Shaping a minibinder against NfuA, swap by swap

A tryptophan stands on a strand of NfuA, an Fe-S cluster biogenesis protein from Actinomycetes, offering its broad ring to a binder. Around it lie a proline, a histidine, a few aliphatic side chains and a helix carrying a second tryptophan. This patch is the target for a helical minibinder of 67 residues. Every structure and binding effect described here is computed, and none has been measured.

The target sequence, which may be one domain of the protein: MVPVHPQSCPGRPDRLRWILPPGVLSGTGVAAAVPAPLAALLRDGTLAEVRVEPGAVLTTLAAGRAWGRDGARIRSALHAALDEPAGWTAPADPHGDQRLHAAAAELLDGSAGAFARSHGGRMELVDARDGVVTVRMLGACRGCPAAASTLWQRVEEQLRRRCPGLRAVVDAGPAR

The starting binder: RSEEEERELRREAEELMEKEAEKNGLDEDDLERIKADVEVVLLVNPDISREELKQAIYEHFERLLNQ

In silico complex, binder last:
Amino acid sequence: MVPVHPQSCPGRPDRLRWILPPGVLSGTGVAAAVPAPLAALLRDGTLAEVRVEPGAVLTTLAAGRAWGRDGARIRSALHAALDEPAGWTAPADPHGDQRLHAAAAELLDGSAGAFARSHGGRMELVDARDGVVTVRMLGACRGCPAAASTLWQRVEEQLRRRCPGLRAVVDAGPAR
Amino acid sequence: RSEEEERELRREAEELMEKEAEKNGLDEDDLERIKADVEVVLLVNPDISREELKQAIYEHFERLLNQ
Repeated sequence: MVPVHPQSCPGRPDRLRWILPPGVLSGTGVAAAVPAPLAALLRDGTLAEVRVEPGAVLTTLAAGRAWGRDGARIRSALHAALDEPAGWTAPADPHGDQRLHAAAAELLDGSAGAFARSHGGRMELVDARDGVVTVRMLGACRGCPAAASTLWQRVEEQLRRRCPGLRAVVDAGPAR
Repeated sequence: RSEEEERELRREAEELMEKEAEKNGLDEDDLERIKADVEVVLLVNPDISREELKQAIYEHFERLLNQ
């Protein structure tokens, strides 16, 4: 039986992160298929989503469900599913979110970030998930539409070349 | 497990977490994070033994302190 350690997700009472030993699952992203005990919970409306992260599985409750009511069943189904690692199918690009995040971070640390800084601005990587990269543009770049537009187009084009599954690059807005 | 046993188990867990947080100099935010994680352990493991719960608490502190 593969050991798992549940953790709460701040701000998401409907979601738990289950920490795994390294190497148990090889894909990342929203699971396209999971073994039958866990799949049944997706079918019957107990879970809304199962997502694989490096070293973890993320389970999201469907609306109206509670960990106090369904948690033990979900834990048991997860243990059963982890005994069948071959039954887990991730999106076609099993490292897509990780690669997207890495590519975005490199780009923002590299030429795109340098361009932003040369114009008195900077960019922060907020999130890279499900083909969407969220960036916060700060400083003078927010106040110069032409420079911001050029930088935005450059970032999106470079990310798309590295990550063909890229769906969008979005602006997170002002930092908190 | 009876409601009385559940209440005692939870009281003991909270006392342990508060004692360990003070011993390790953790602030209120860190203690609240650990309490949230231990509540999850209780929710998904309704039959957890006293000893297993104590071990889970110590493991959560170890993970926090080794970050």

The binder's second helix makes most of the initial contacts. Its R33 and D37 hydrogen-bond to the target's S8, its V40 and V44 rest against strand residues including P6, L16 and W18 (that first tryptophan), and its L43 meets W67 on the target helix. The following binder loop reaches the target's A72 and R75, while the third helix passes the target's H5. Every swap is in the binder, and each design is compared with the parent sequence, meaning the best one so far.

Following E59N, the target is predicted to be bound about as well as by the parent sequence. The glutamate, on the binder's third helix, only grazes the target's H5, and so does the asparagine. Trading a charged side chain for a shorter, neutral polar one seems to matter little here, and the parent stays.

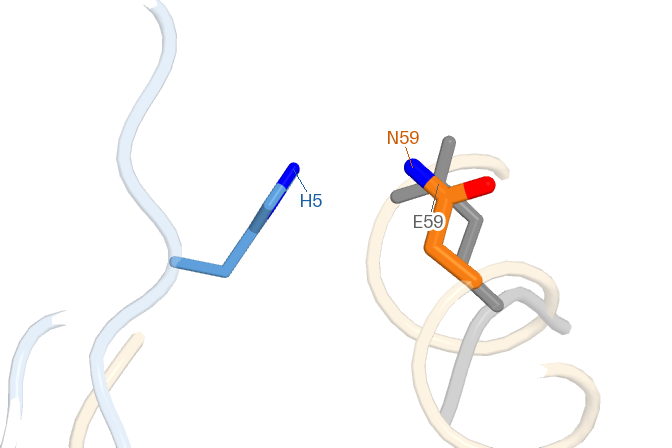
E59N beside the target's H5, with the old side chain in gray, the new one in orange and target residues in blue. Here and below, any dashes link polar atoms that lie close in one sampled model; the discussion ignores those that don't recur across predictions.

With R33Y+A36G+E59G, the binder is expected to hold the target more loosely. In the parent, R33 hydrogen-bonds to the backbone of the target's S8 and leans on its P10, while A36 and E59 make only glancing contact. The variant cannot be placed reliably, so its contacts are unknown. Two new glycines could destabilize the binder's helices, though losing the arginine may also count.

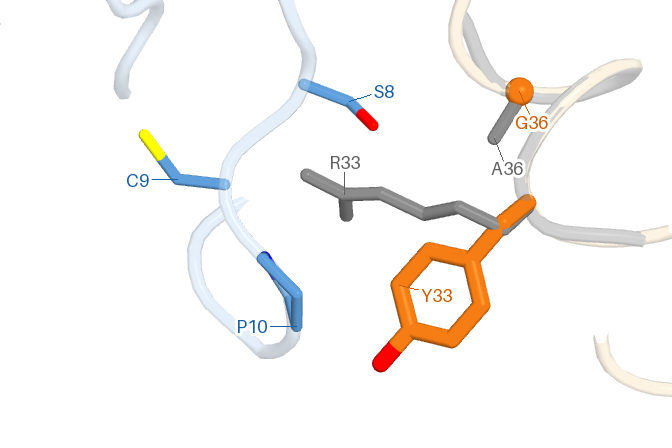
R33Y and A36G near the target's S8, C9 and P10, with the variant laid onto the earlier pose.

After R33Y+V40F+E59I, the prediction is looser binding. The binder's V40 normally nestles among the target's P6, S8 and L16, where a phenylalanine ring may be too bulky. No dependable pose emerges, however, and the decline cannot be assigned to any one swap.

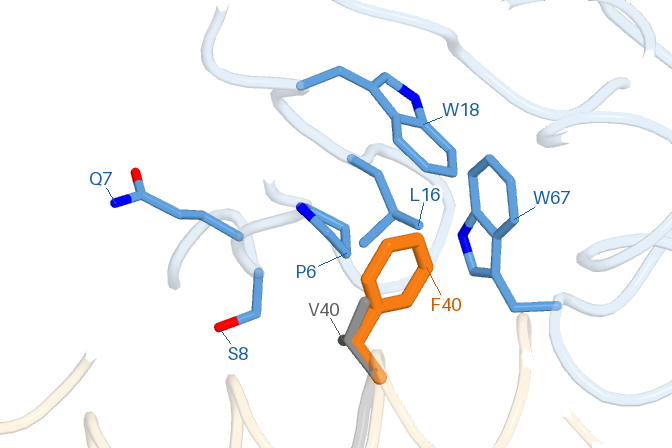
V40F among the target's P6, S8, L16 and W18, with the variant laid onto the earlier pose.

Next comes L43F+V44E+E59N, and the computed outcome is a steep decline, with no trustworthy pose. E59N was harmless alone, which points toward the other two swaps. The binder's L43 lies against the target's W67 and G68, and its V44 against P6, W18 and G71. Glutamate would put a charge into those largely nonpolar surroundings, and phenylalanine may crowd the target helix.

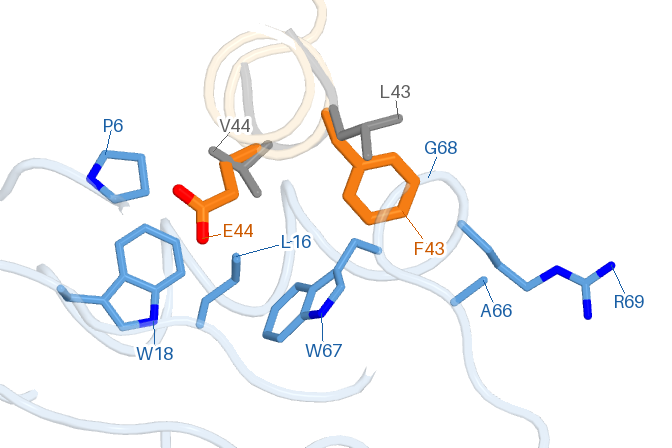
L43F and V44E near the target's P6, W18, W67 and G68, with the variant laid onto the earlier pose.

Following R33H+R63D, the target is predicted to be held less well. On the binder's third helix, D63 hydrogen-bonds to the target's H5 where the arginine simply rested against it, and the binder's H60 now touches H5 too. The shorter H33, meanwhile, keeps no lasting contact with the target's S8 or P10. Either swap could be responsible, but a new hydrogen bond evidently does not guarantee a better design.

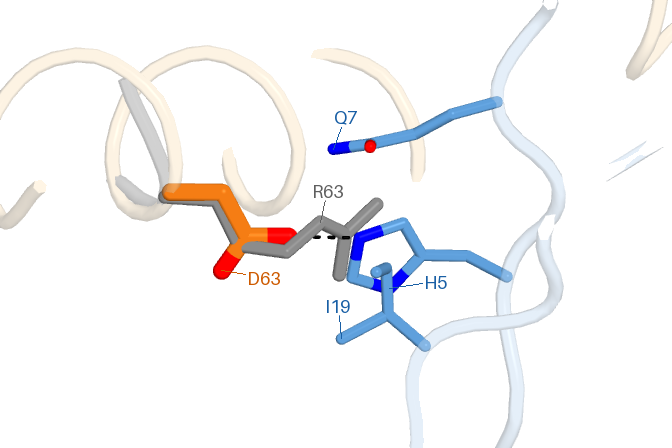
R63D near the target's H5, Q7 and I19, with the old binder laid onto the new pose.

With L43G+V44I, modelled binding is far weaker, and the binder's placement becomes uncertain. Glycine removes the side chain that covered the target's W67 and favors a helix less. Isoleucine adds just one carbon to valine, but that could matter so close to the target's W18 and G71. The two effects cannot be separated here.

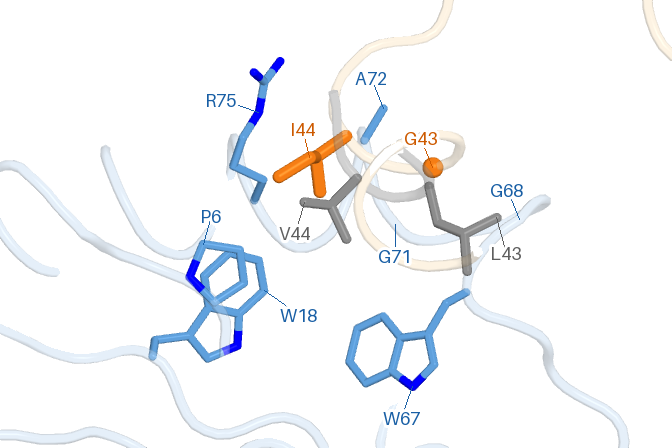
L43G and V44I facing the target's P6, W18, W67 and G71.

After E59I alone, the binder is predicted to bind tighter. Isoleucine settles against the target's H5, which glutamate only brushed, and the binder's R63 now lies against the target's I19. A nonpolar side chain plausibly covers the histidine ring better than glutamate or asparagine can. The binder's R33 loses its contacts with the target's S8 and P10, so these appear dispensable. E59I joins the parent sequence, and its earlier failure alongside R33Y+V40F now looks due to those companions.

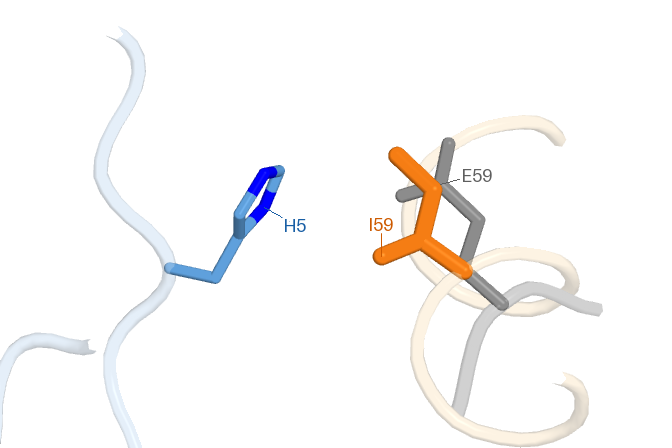
E59I next to the target's H5.

The binder then receives D37S+V44A, and the expected result is a large decline. The parent's D37 touches the target's Q7 and hydrogen-bonds to both the side chain and backbone of S8. Serine may be too short to do the same, and alanine would cover less of the target's W18 than valine does. Without a credible pose, both explanations remain guesses.

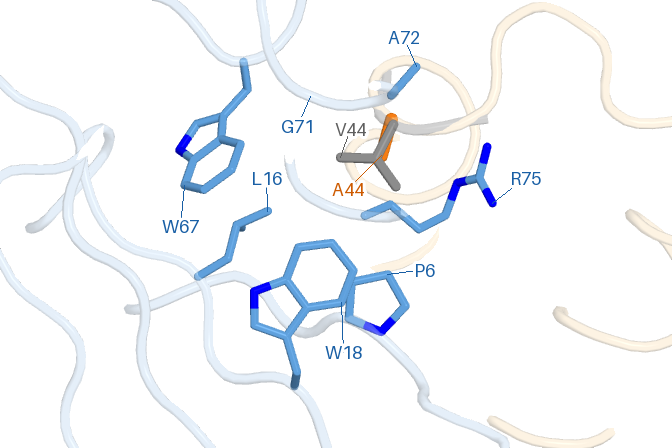
V44A near the target's W18, G71 and R75, with the variant laid onto the earlier pose.

Following V40I+L43D+R63K, the target is predicted to be bound far less well, and no convincing complex forms. The binder's L43 only skims the target's W67 and G68 in this parent, but aspartate would still bring a charge beside an aromatic ring. Isoleucine also adds bulk near the target's P6 and L16, while lysine replaces the arginine resting on its I19.

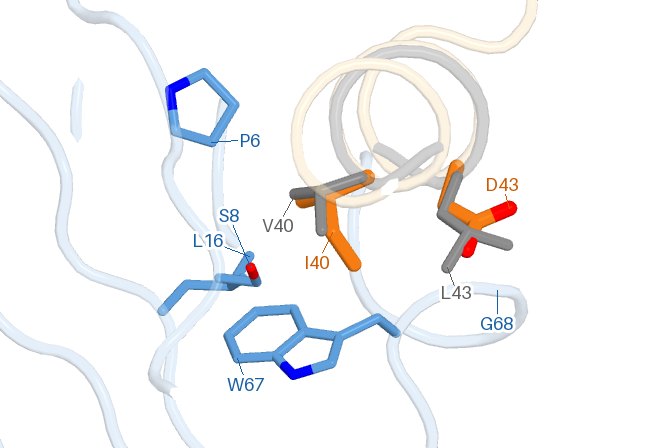
V40I and L43D near the target's P6, L16, W67 and G68.

With R63K by itself, computed binding is much like the parent's. Lysine rests against the target's H5 instead of I19, so either long, positive side chain seems to serve. This suggests that V40I, L43D or both drove the previous decline. The parent keeps its arginine.

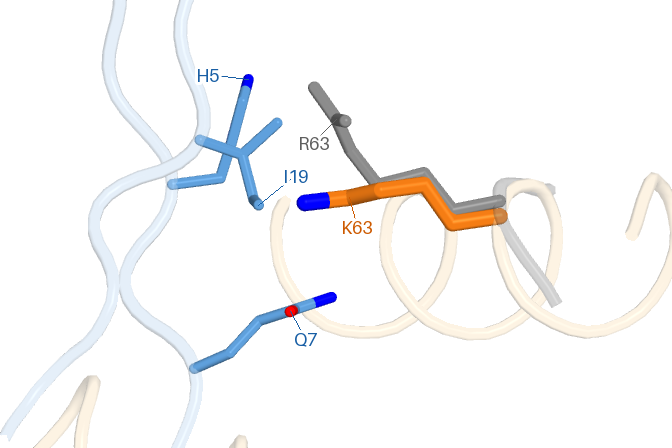
R63K near the target's H5, Q7 and I19.

After L26V, the model predicts looser binding. This residue sits in a binder loop, and neither leucine nor valine makes sustained contact with the target, so the interface offers no explanation. Perhaps leucine helps hold the binder's own helices in place.

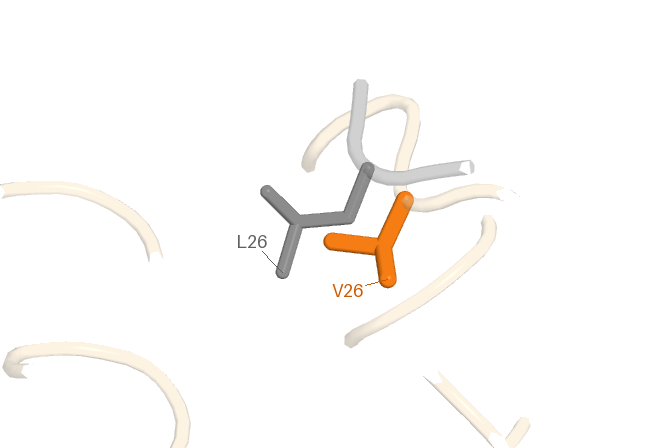
L26V, with no target residue close enough to be drawn.

The next design carries A36Y+L43G, and its predicted outcome is a decline. Tyrosine makes fuller contact with the target's S8 than alanine did, while glycine just brushes the target's W67 and no longer reaches G68. Elsewhere, the binder's V40 loses touch with S8, and its N45 loses a hydrogen bond to the target's R75. Either swap might have nudged the second helix out of position.

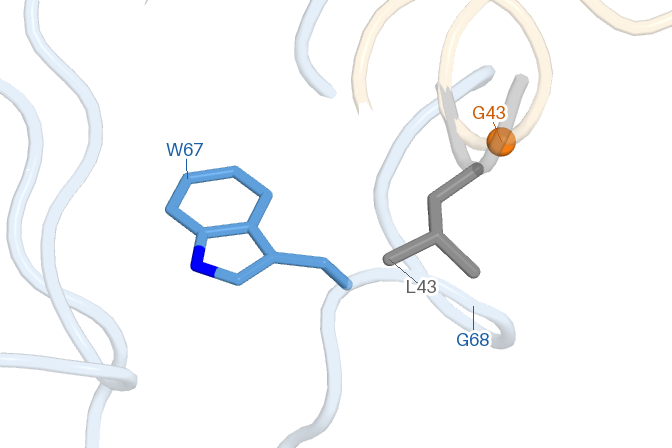
L43G opposite the target's W67 and G68.

Following N45S, the target is expected to be held about as well as before. In the loop after the binder's second helix, serine lies against the target's R75 and hydrogen-bonds to it, just as asparagine does. Either small polar residue apparently does the job, and the parent is unchanged.

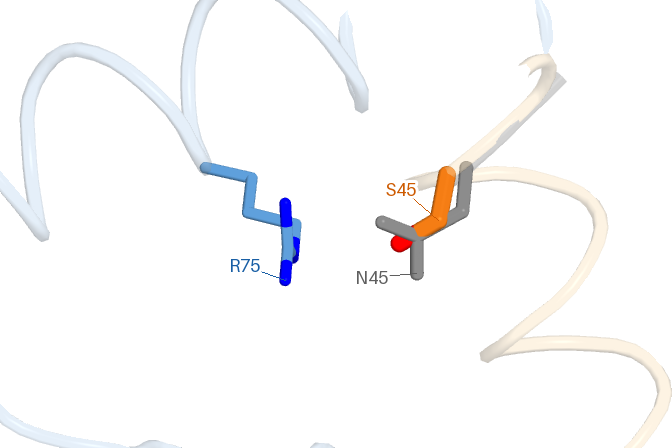
N45S beside the target's R75.

With D37N+I59F, predicted binding is far tighter. Asparagine preserves the aspartate's contact with the target's Q7 and its hydrogen bonds to S8, so these do not need a negative charge. Phenylalanine spans the target's H5 and I19, where isoleucine reached only H5, and the binder's H60 gains contact with Q7. The wider nonpolar coverage is an appealing explanation, but removing the charge may help too. Both swaps enter the parent sequence.

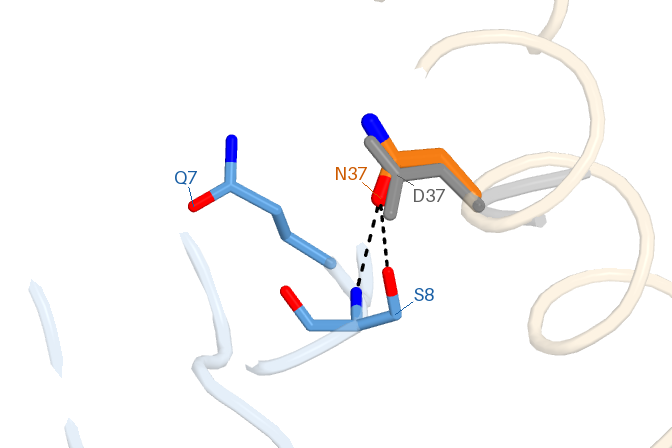
D37N near the target's Q7 and S8, with the old binder laid onto the new pose.

After V40A+N45R+R63H, the binder is predicted to bind tighter. Alanine keeps contact with the target's P6 but gives up S8 and L16, and histidine takes over the arginine's place on I19. The binder's R45 rests against the target's R75, replacing a hydrogen bond with two nearby positive charges. The binder's V44 trades its backbone hydrogen bond to R75 for close contact, its L43 sits more firmly on W67, and its H60 leaves Q7. A smaller residue at position 40 may let the helix settle closer, but these mixed changes do not clearly explain the gain. All three swaps are kept.

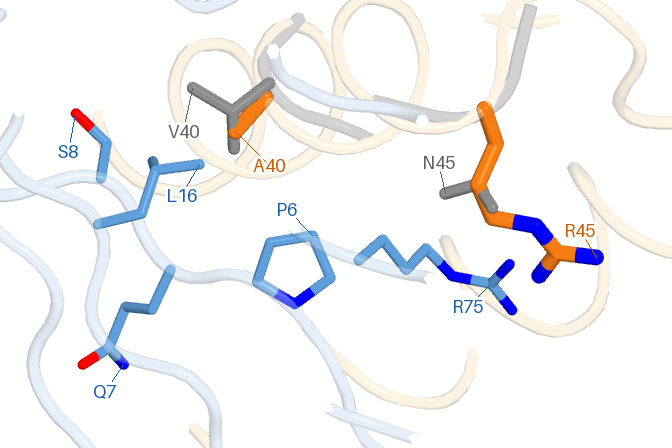
V40A and N45R with the target's P6, S8, L16 and R75.

The binder next takes N37Q+L43M+F59L, and the computed outcome is a large decline, with no reliable pose. Each swap looks mild. Yet glutamine lengthens the side chain that hydrogen-bonds to the target's S8 backbone, methionine puts a more flexible chain against its W67, and leucine removes the ring spanning its H5 and I19. Any of these could spoil the fit.

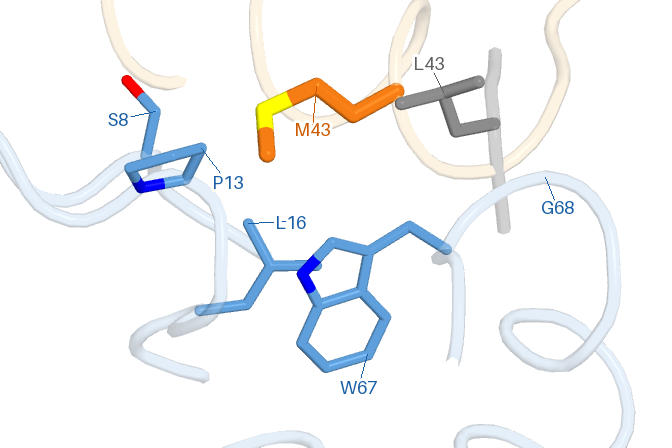
L43M near the target's L16, W67 and G68.

The best design overall therefore carries D37N+V40A+N45R+E59F+R63H. It is predicted to bind far better than the starting binder, with a confidently modelled interface.

Its sequence: RSEEEERELRREAEELMEKEAEKNGLDEDDLERIKANVEAVLLVRPDISREELKQAIYFHFEHLLNQ

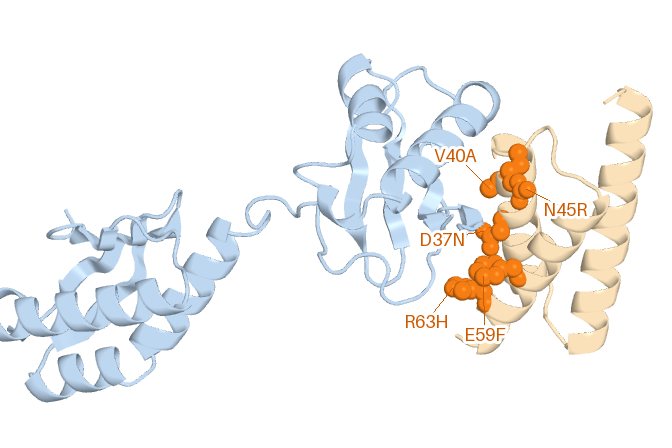
The whole final complex, with the target in pale blue, the binder in pale orange and side chains that differ from the start as orange spheres.

The predictions favor a binder that covers this target's rings with well-fitted nonpolar side chains. Binder V44 belongs against the target's P6, W18, G71 and R75, and L43 against W67. Every design that changed either fared worse, although always with other swaps present. Binder position 59 favors a hydrophobic residue over the target's H5, with isoleucine helping on its own and phenylalanine, which also reaches I19, appearing in the best design. Position 40 seems to prefer something small beside the target's P6, and position 37 an asparagine or aspartate that can hydrogen-bond to S8.

Around this core, the binder's V41 and H60 meet the target's P6, and its P46 meets A72. Binder positions 45 and 63 look more tolerant, accepting several polar or positive side chains. The predictions argue against extra bulk at 40, charge or lost side chains at 43 and 44, and glycine within the helices. They also favor keeping the binder's L26, even though it makes no steady contact with the target.